Engineer: A lone phenylalanine stands out among the leucines, alanines and arginines of this site. It belongs to a sigma factor-like helix-turn-helix DNA-binding protein from Nocardia, possibly just one domain of it.

The target is: MTRRYSGSRDAGNAAPVRRGGGAPIPNRLGYLGRAGEKAQGWQVSTPGIETLNAAARGERDALAEVARAIQRFAVPYCRARLRGDCGFRAADTVATQVCLDVLAGLFRNGAGSLPFLEVVYPATASRVDEAIRGPHAPGPPRSRPLMQSLCGLERETLLLRVVVGLTSQQTGHALGLSAPEVQRYAHRALNRLRKEMT

The starting nanobody is: QVQLVESGGGLVQAGGSLRLSCAASGFTFSIIIIYWYRQAPGKEREWVAAIITGSGVTRYADSVKGRFTISRDNAKNTVYLQMNSLKPEDTAVYYCNVWAQSPTGSSYDYWGQGTQVTVSA

Here is the predicted structure of the unmutated complex.
């Protein structure tokens, strides 16, 4: 086990390394059935424009903050889409590639005009789609993930709302939908999953 | 056991050149960003150059743009800093710094021991 940090020290601070067990998977399908609680209690922090501009200039603390924000999005998304028989190795590799892509884009182009989630979501989804279709795609899972029975915006809405933990508003920014449209797709997805489970 | 070992420092006349190396070994997590930093006597440590792994896209502090070049040799797992047109103001201890991430969201910040660069007038 290598030396680890969570957070950091001095100008570039890093956090200590965490050993196995990891954080619980934030997947609470029943959570959406209580819309008031979910709408109020779940907002994923994203970097602001000042942080994105500082990261684009190469400033270490800002780059670290942006990298963590990308990972908070990409790891759960990729793990939900790329679960294989051998755990999360393929998913975590793809999430790292997404982080590298987004950071390289910040260096090449600056923060740009697009909000953070409008950059990170398509980068993540595109890499996942490539991994599913590629010659090194993970094998089918031994158990069928519930999300594979959904399609299109229903799947993506539930992934972002439940697995990543975005609000309806943040999900709408990522998907190009209004918050009411997000709520409609989430409702339809939950109804479809309920029918599949019966 | 993560190790970062800098080398290539020394004494050089103003206008001269040096090439620093940072050999990295023992990493189990993905290296995301590699920096060169420097610290002059009595001053705060400051970043000089950065490189994103994979793509190799770079950034430089304004004080070194056009004179310094960061590069990476993936096969040797080594990062270089080519320093041209050196000035006495570049006199400092130069540090390699690696930022790595685990899949669980933990971040790791590793520093080398440093290598001295001295630029005489």
């Amino acid at each position: 086990m290598t030396r680890r940090y969570s957070g950091s020290r001095d100008a570039g601070n890093a956090a200590p390394v965490r050993r196995g067990g990891g954080a619980p998977i934030p997947n609470r399908l029943g959570y959406l059935g209580r819309a008031g609680e979910k709408a109020q209690g779940w907002q994923v922090s994203t970097p602001g424009i000042e942080t994105l501009n500082a990261a684009a200039r190469g400033e270490r603390d800002a780059l670290a903050e942006v990298a963590r924000a990308i990972q908070r999005f990409a790891v759960p998304y990729c793990r939900a889409r790329l679960r294989g028989d051998c755990g999360f190795r393929a998913a975590d590799t793809v999430a790292t590639q997404v982080c590298l892509d987004v950071l390289a884009g910040l260096f090449r182009n600056g923060a740009g005009s697009l909000p953070f989630l409008e950059v990170v979501y398509p980068a993540t989804a595109s890499r996942v789609d490539e991994a599913i279709r590629g010659p090194h795609a993970p094998g089918p899972p031994r158990s069928r993930p519930l999300m594979q029975s959904l399609c299109g915006l229903e799947r993506e809405t539930l992934l972002l709302r439940v697995v990543v933990g975005l609000t309806s508003q943040q999900t709408g920014h990522a998907l190009g939908l209004s918050a009411p449209e997000v709520q409609r797709y989430a409702h339809r997805a939950l109804n479809r999953l309920r029918k599949e489970m019966t | 056991q993560v190790q970062l070992v800098e080398s290539g420092g020394g004494l050089v006349q103003a206008g001269g050149s040096l090439r620093l190396s940072c050999a990295a070994s023992g990493f189990t997590f993905s290296i995301i960003i590699i920096y060169w930093y420097r610290q002059a006597p009595g001053k705060e440590r400051e970043w000089v150059a950065a490189i994103i792994t994979g793509s190799g896209v770079t950034r430089y502090a304004d004080s070194v743009k056009g004179r310094f070049t960061i590069s990476r040799d993936n096969a040797k797992n080594t990062v270089y800093l080519q320093m041209n047109s050196l000035k006495p103001e570049d006199t400092a201890v130069y540090y390699c710094n690696v930022w790595a991430q685990s899949p669980t969201g933990s971040s790791y910040d590793y520093w080398g021991q440093g290598t001295q660069v001295t630029v005489s007038a």

What are we judging by?

Analyst: Nothing is measured: the structures are predicted, and each outcome comes from the model's score for the interface. Numbering is sequential along each chain, with no antibody scheme. That phenylalanine is target F107, not to be confused with binder position 107.

Engineer: The first candidate changes the binder from I to L at position 33, in CDR1, and S to F at 107, in CDR3. How does it fare?

Analyst: It ranks worse than the start. Binder I33 packs against target L63 and L103, whereas leucine only grazes L63. The new ring reaches target A67 and Q71, but the pose shifts, and added contact may not repay the lost hydrophobic fit.

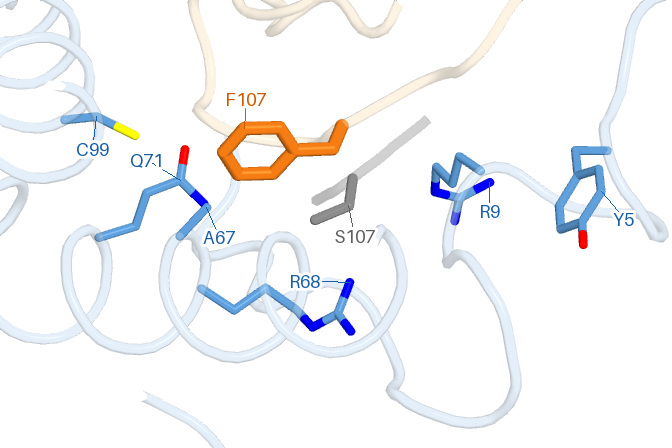
S to F at binder position 107 near target A67, R68 and Q71, with the old side chain gray, the new one orange and target residues blue. Each close-up shows one of several predicted models, with close polar atoms joined by dashes; the discussion ignores those that don't recur across predictions.

Engineer: What about R to Y at position 59, in CDR2, with S to I at 107?

Analyst: A large predicted loss, with no reliable pose. Binder R59 hydrogen-bonds to the backbone of target A56 and F107 and lies against R57 and F107. Tyrosine probably cannot copy that bridge, though either edit could be responsible.

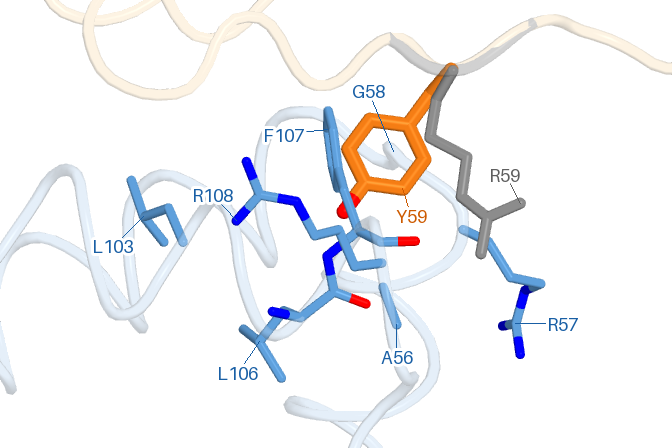
R to Y at position 59, overlaid on the earlier pose, near target A56, R57 and F107.

Engineer: And V to S at position 57, in CDR2, with P to R at 103, in CDR3?

Analyst: Far inferior by the score, and the model cannot place it confidently. Binder V57 sits against target A104, F107 and R108, and binder P103 against D92. Serine gives up nonpolar surface, while losing proline may loosen the loop.

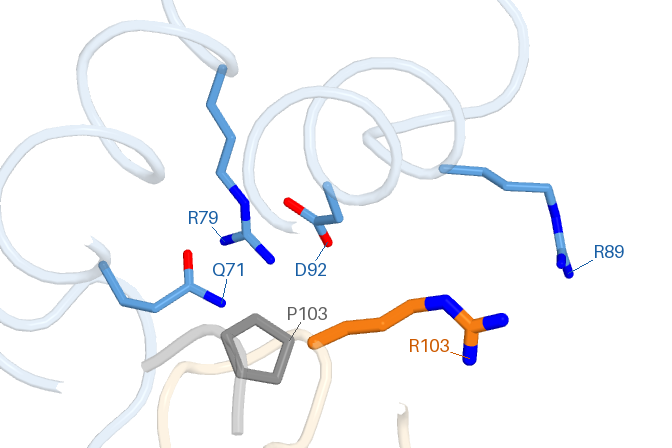
P to R at position 103, near target R79, R89 and D92.

Engineer: Next come I to R at position 33 and, in CDR3, N to S at 97, G to N at 105 and S to D at 107.

Analyst: This ranks far worse, again without a dependable pose. The three original CDR3 residues only brush the target. My suspect is arginine at 33, which would put a charge against target L63 and L103.

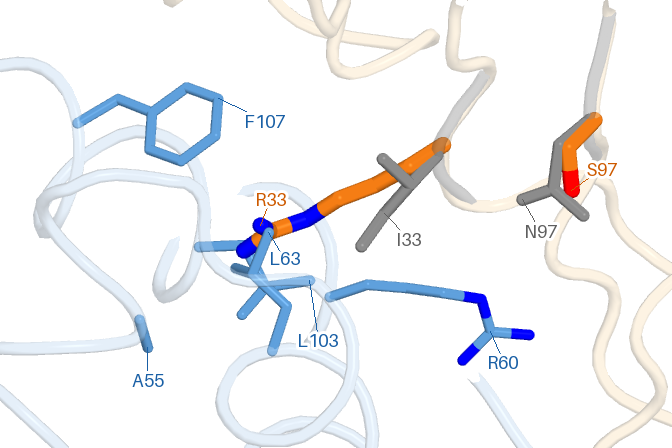
I to R at position 33 and N to S at 97, overlaid on the earlier pose, near target R60, L63 and L103.

Engineer: What of S to Y at position 107 and its neighbor, Y to W at 108?

Analyst: The predicted loss is large, and no trustworthy pose emerges. Binder S107 only skims target R68 and Y108 has no stable contact, so the old contacts don't explain it.

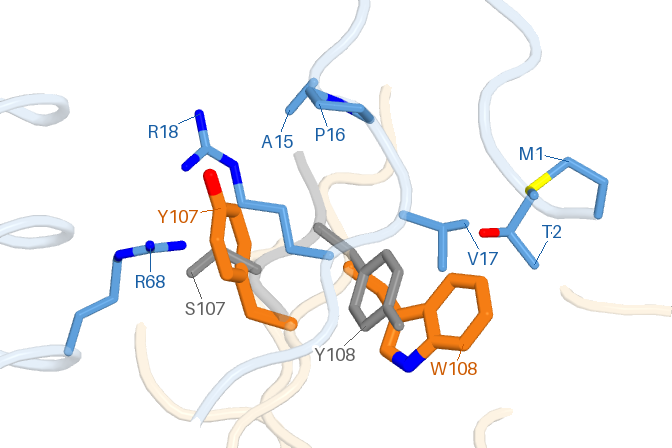
S to Y at position 107 and Y to W at 108, near target V17, R18 and R68.

Engineer: Now I to V at position 33 and V to A at 57?

Analyst: A predicted gain, making this the running best. Binder V33 keeps target L63 but lets go of L103, and the alanine retains A104, F107 and R108. Binder I52 now reaches target A104, and S55 hydrogen-bonds to R108, although Y35 and Y37 lose some packing. Smaller nonpolar side chains may let CDR2 settle closer.

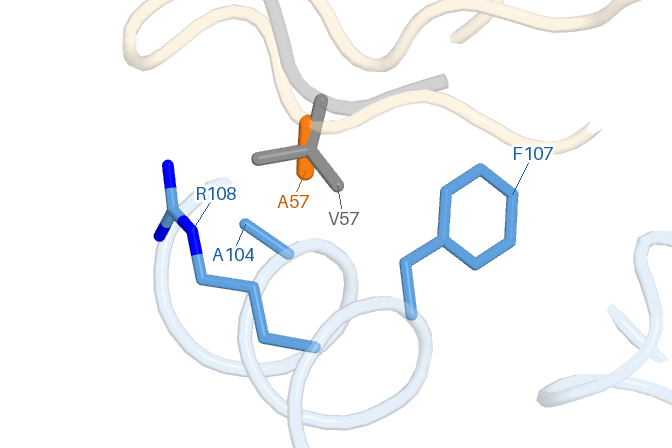
V to A at position 57, near target A104, F107 and R108.

Engineer: On that design, take I to V at position 31, I to P at 32, T to I at 53 and G to S at 105.

Analyst: It ranks far worse, with no credible pose. Binder I32 packs on target L100, which I31 and T53 only brush, and the G105 backbone hydrogen-bonds to target Q71. Adding proline or removing glycine could distort a loop, but the effects can't be separated.

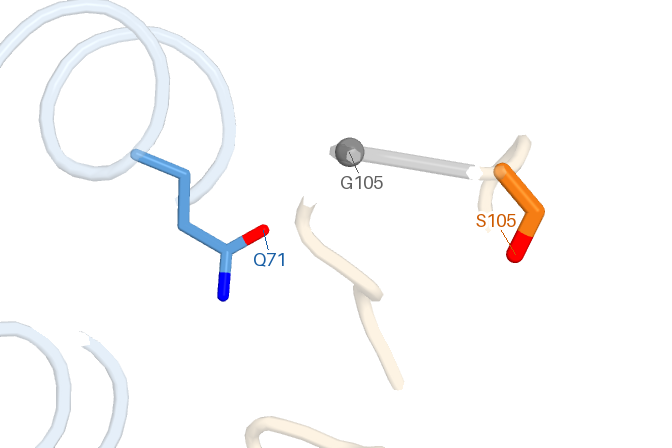
G to S at position 105, overlaid on the earlier pose, near target Q71.

Engineer: How about S to V at position 55, in CDR2, and D to S at 109, in CDR3?

Analyst: By the score, that is far inferior. Valine cannot make the hydrogen bond to target R108, and serine gives up the salt bridge to target R60. The pose moves, and binder Y35 loses its bond to the target G58 backbone.

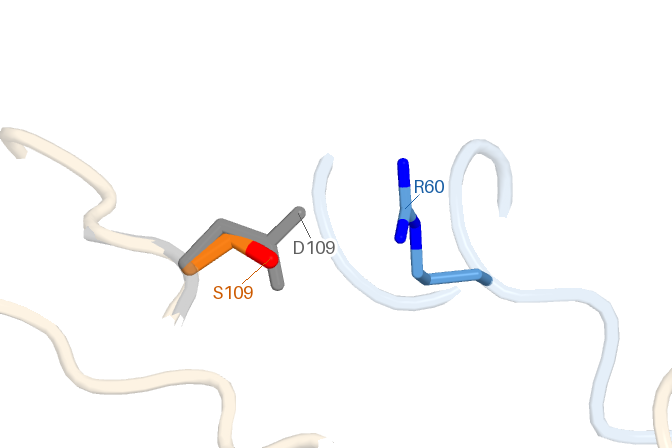
D to S at position 109 near target R60, with the old binder overlaid on the new pose.

Engineer: Then S to P at position 30, I to V at 52, Q to I at 101 and S to E at 106?

Analyst: These rank better and all carry forward. Binder P30 rests on target T96, which serine only grazed. V52 keeps target L100, L103, A104 and F107 with less bulk. I101 adds target R68 to A67 and Q71, plausibly because long polar side chains also offer nonpolar stems. Position 106 has no stable contact either way, and no edit can claim the gain alone.

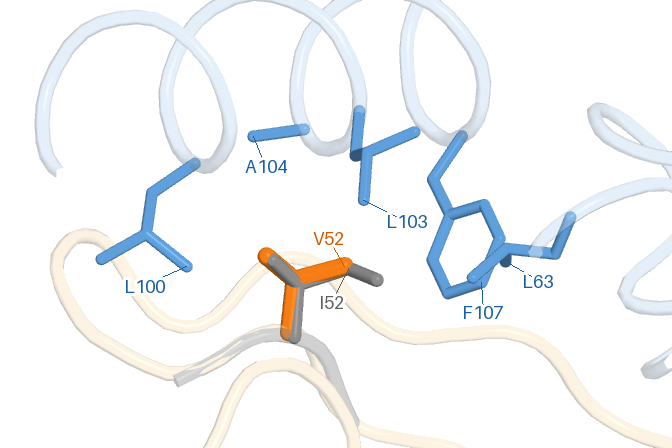
I to V at position 52, near target L100, L103, A104 and F107.

Engineer: What happens with N to G at position 97 and S to R at 102, both in CDR3?

Analyst: A predicted loss. Glycine drops a faint contact with target R60, and position 102 loses its backbone hydrogen bond to target Q71. Binder I101 also leaves target A67 and Y35 loses its G58 bond, suggesting the disturbance spreads.

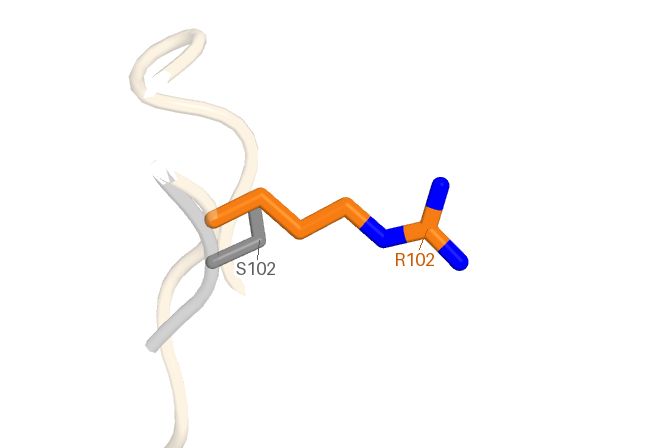
S to R at position 102, with no target residue close enough to draw.

Engineer: Consider T to E at position 58, R to H at 59, I to L at 101 and S to Q at 107.

Analyst: That candidate ranks far worse. Histidine loses R59's bonds to the target A56 and F107 backbone, and position 58 loses its slight touch on F107. In a shifted pose, binder L101 moves to target T96 and L100, while the glutamine trades a hydrogen bond with R68 for one with the A64 backbone. Losing the arginine is a plausible cause.

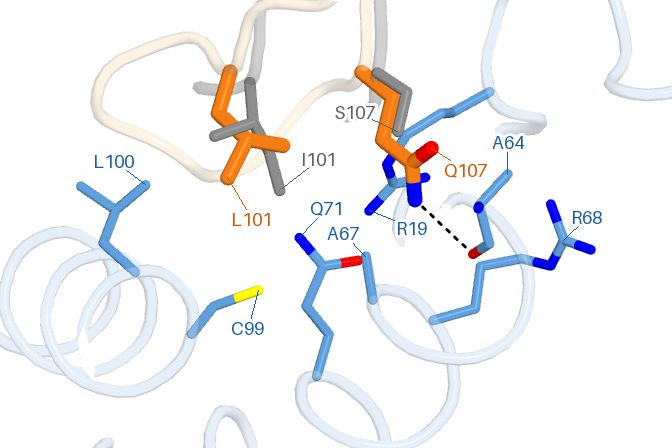
S to Q at position 107 and I to L at 101 near target A64, R68 and L100, with the old binder overlaid on the new pose.

Engineer: And Y to H at position 35, in CDR1, with A to V at 57?

Analyst: The prediction is a large loss. The shorter histidine still touches target R60 but misses tyrosine's hydrogen bond to the G58 backbone. Valine keeps alanine's partners, yet binder S55 loses its bonds to target R108, perhaps pushed away by the added bulk.

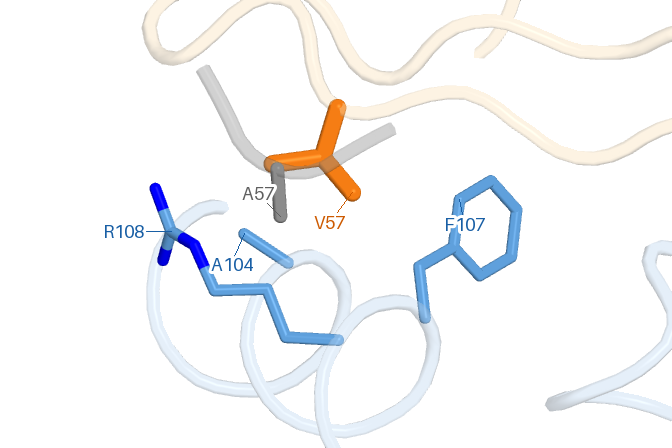
A to V at position 57, near target A104, F107 and R108.

Engineer: Next are S to G at position 55, R to T at 59, S to T at 107 and D to L at 109.

Analyst: It is far inferior to the running best by the score. The pose shifts, and every edited position loses polar bonds: 55 to target R108, 59 to the A56 and F107 backbone, 107 to R68, and 109 to R60. Leucine still lies against R60 but cannot balance its charge.

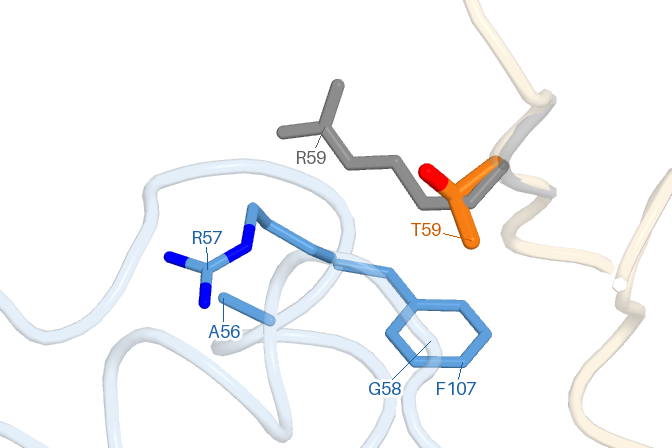
R to T at position 59 near target A56, R57 and F107, with the old binder overlaid on the new pose.

Engineer: What about Y to T at position 35 and N to K at 97?

Analyst: Those rank far worse. Threonine loses the tyrosine's hold on target G58 and R60, and lysine brings a positive charge near R60, probably repelling it. The binder shifts, and its V33 leaves target L63.

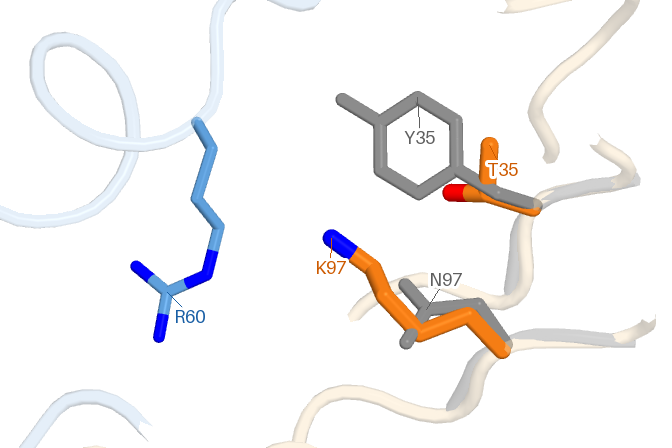
Y to T at position 35 and N to K at 97 near target R60, with the old binder overlaid on the new pose.

Engineer: Now W to L at position 99 and G to A at 105, both in CDR3?

Analyst: Superior by the score, so both join the running best. Tryptophan covers target L63, A64 and A67, and leucine only A64. But alanine packs on target R68, Q71 and R72, where glycine only skimmed R68. The pose shifts, binder I32 reaches target L103, and Y35 adds a hydrogen bond to the R60 backbone. Less bulk may allow a closer fit, or the added methyl may be what counts.

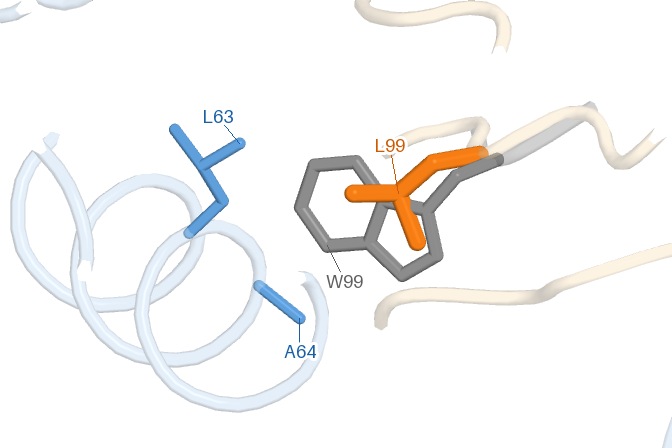
W to L at position 99 near target L63 and A64, with the old binder overlaid on the new pose.

Engineer: How do T to H at position 58 and S to N at 107 compare?

Analyst: They rank about level, so neither is kept. Position 58 only grazes target F107 either way. Asparagine preserves the hydrogen bond to target R68 and adds packing on A64, while binder Y35 loses its R60 backbone bond.

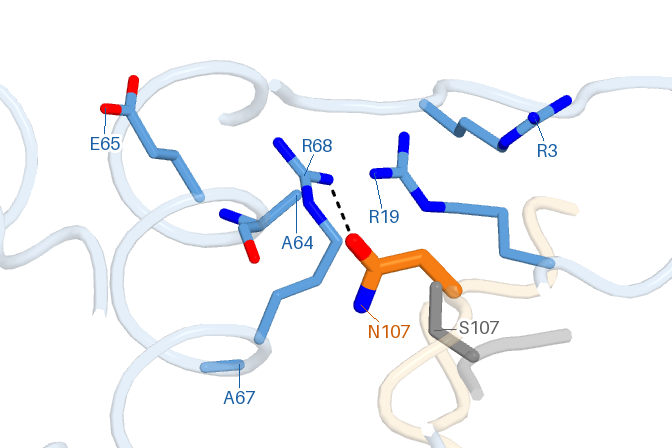
S to N at position 107, near target A64 and R68.

Engineer: And S to V at position 55 with I to L at 101?

Analyst: Essentially a tie, and the running best stays. Leucine keeps target A67, R68 and Q71. The hydrogen bond to target R108 goes, as does binder I32's contact with L103, at little apparent cost. That points to position 109 in the earlier loss involving this valine, though the background differs.

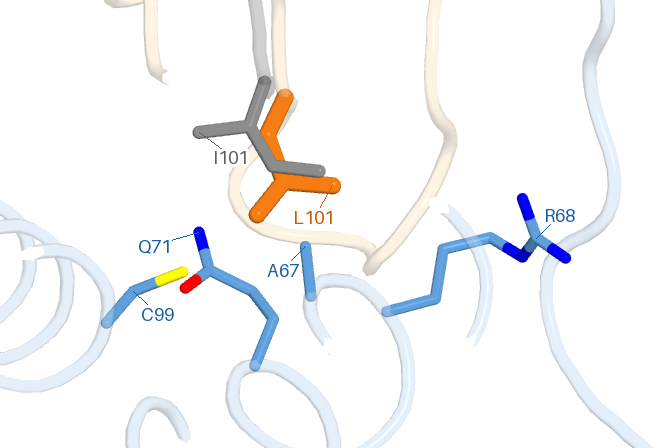
I to L at position 101, near target A67, R68 and Q71.

Engineer: What about T to P at position 53, in CDR2, and Y to Q at 108?

Analyst: No real change is predicted, and neither is adopted. Position 53 only brushes target L100 before and after. Glutamine gives up the tyrosine's packing on target R18, which suggests that contact is peripheral.

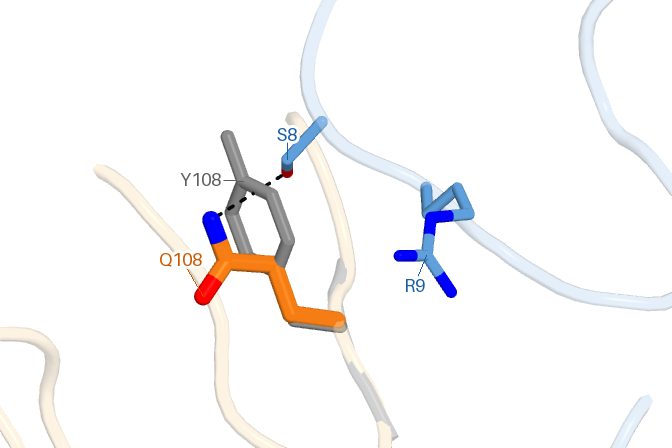
Y to Q at position 108 near target S8 and R9, with the old binder overlaid on the new pose.

Engineer: Which design comes out on top?

Analyst: The one with binder P30, V33, V52, A57, L99, I101, A105 and E106, the last now forming a salt bridge with target R18. It ranks far better than the start, with a confidently predicted interface.

Its sequence is: QVQLVESGGGLVQAGGSLRLSCAASGFTFPIIVIYWYRQAPGKEREWVAAIVTGSGATRYADSVKGRFTISRDNAKNTVYLQMNSLKPEDTAVYYCNVLAISPTAESYDYWGQGTQVTVSA

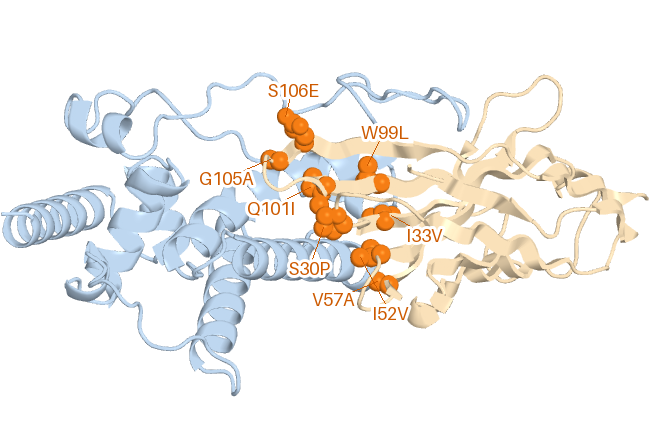
The final complex, with the target pale blue, the binder pale orange and side chains that differ from the start as orange spheres.

Engineer: So what does this target want from a binder?

Analyst: The predictions favor compact nonpolar side chains at binder positions 32, 33, 50, 52 and 57, covering target L63, L100, L103, A104 and F107. In CDR3 they favor leucine at 99, isoleucine or leucine at 101, and alanine at 105, along the helix from target A64 to R72. Position 107 suits serine or asparagine, bonding to target R68.

They also favor keeping three polar anchors: binder R59 on the target A56 and F107 backbone, Y35 on the G58 and R60 backbone, and D109 paired with R60. Every candidate replacing one ranks far worse, though always alongside other edits. With the same caution, avoid charge against the leucine patch, positive charge near target R60, and large hydrophobic side chains at binder position 107.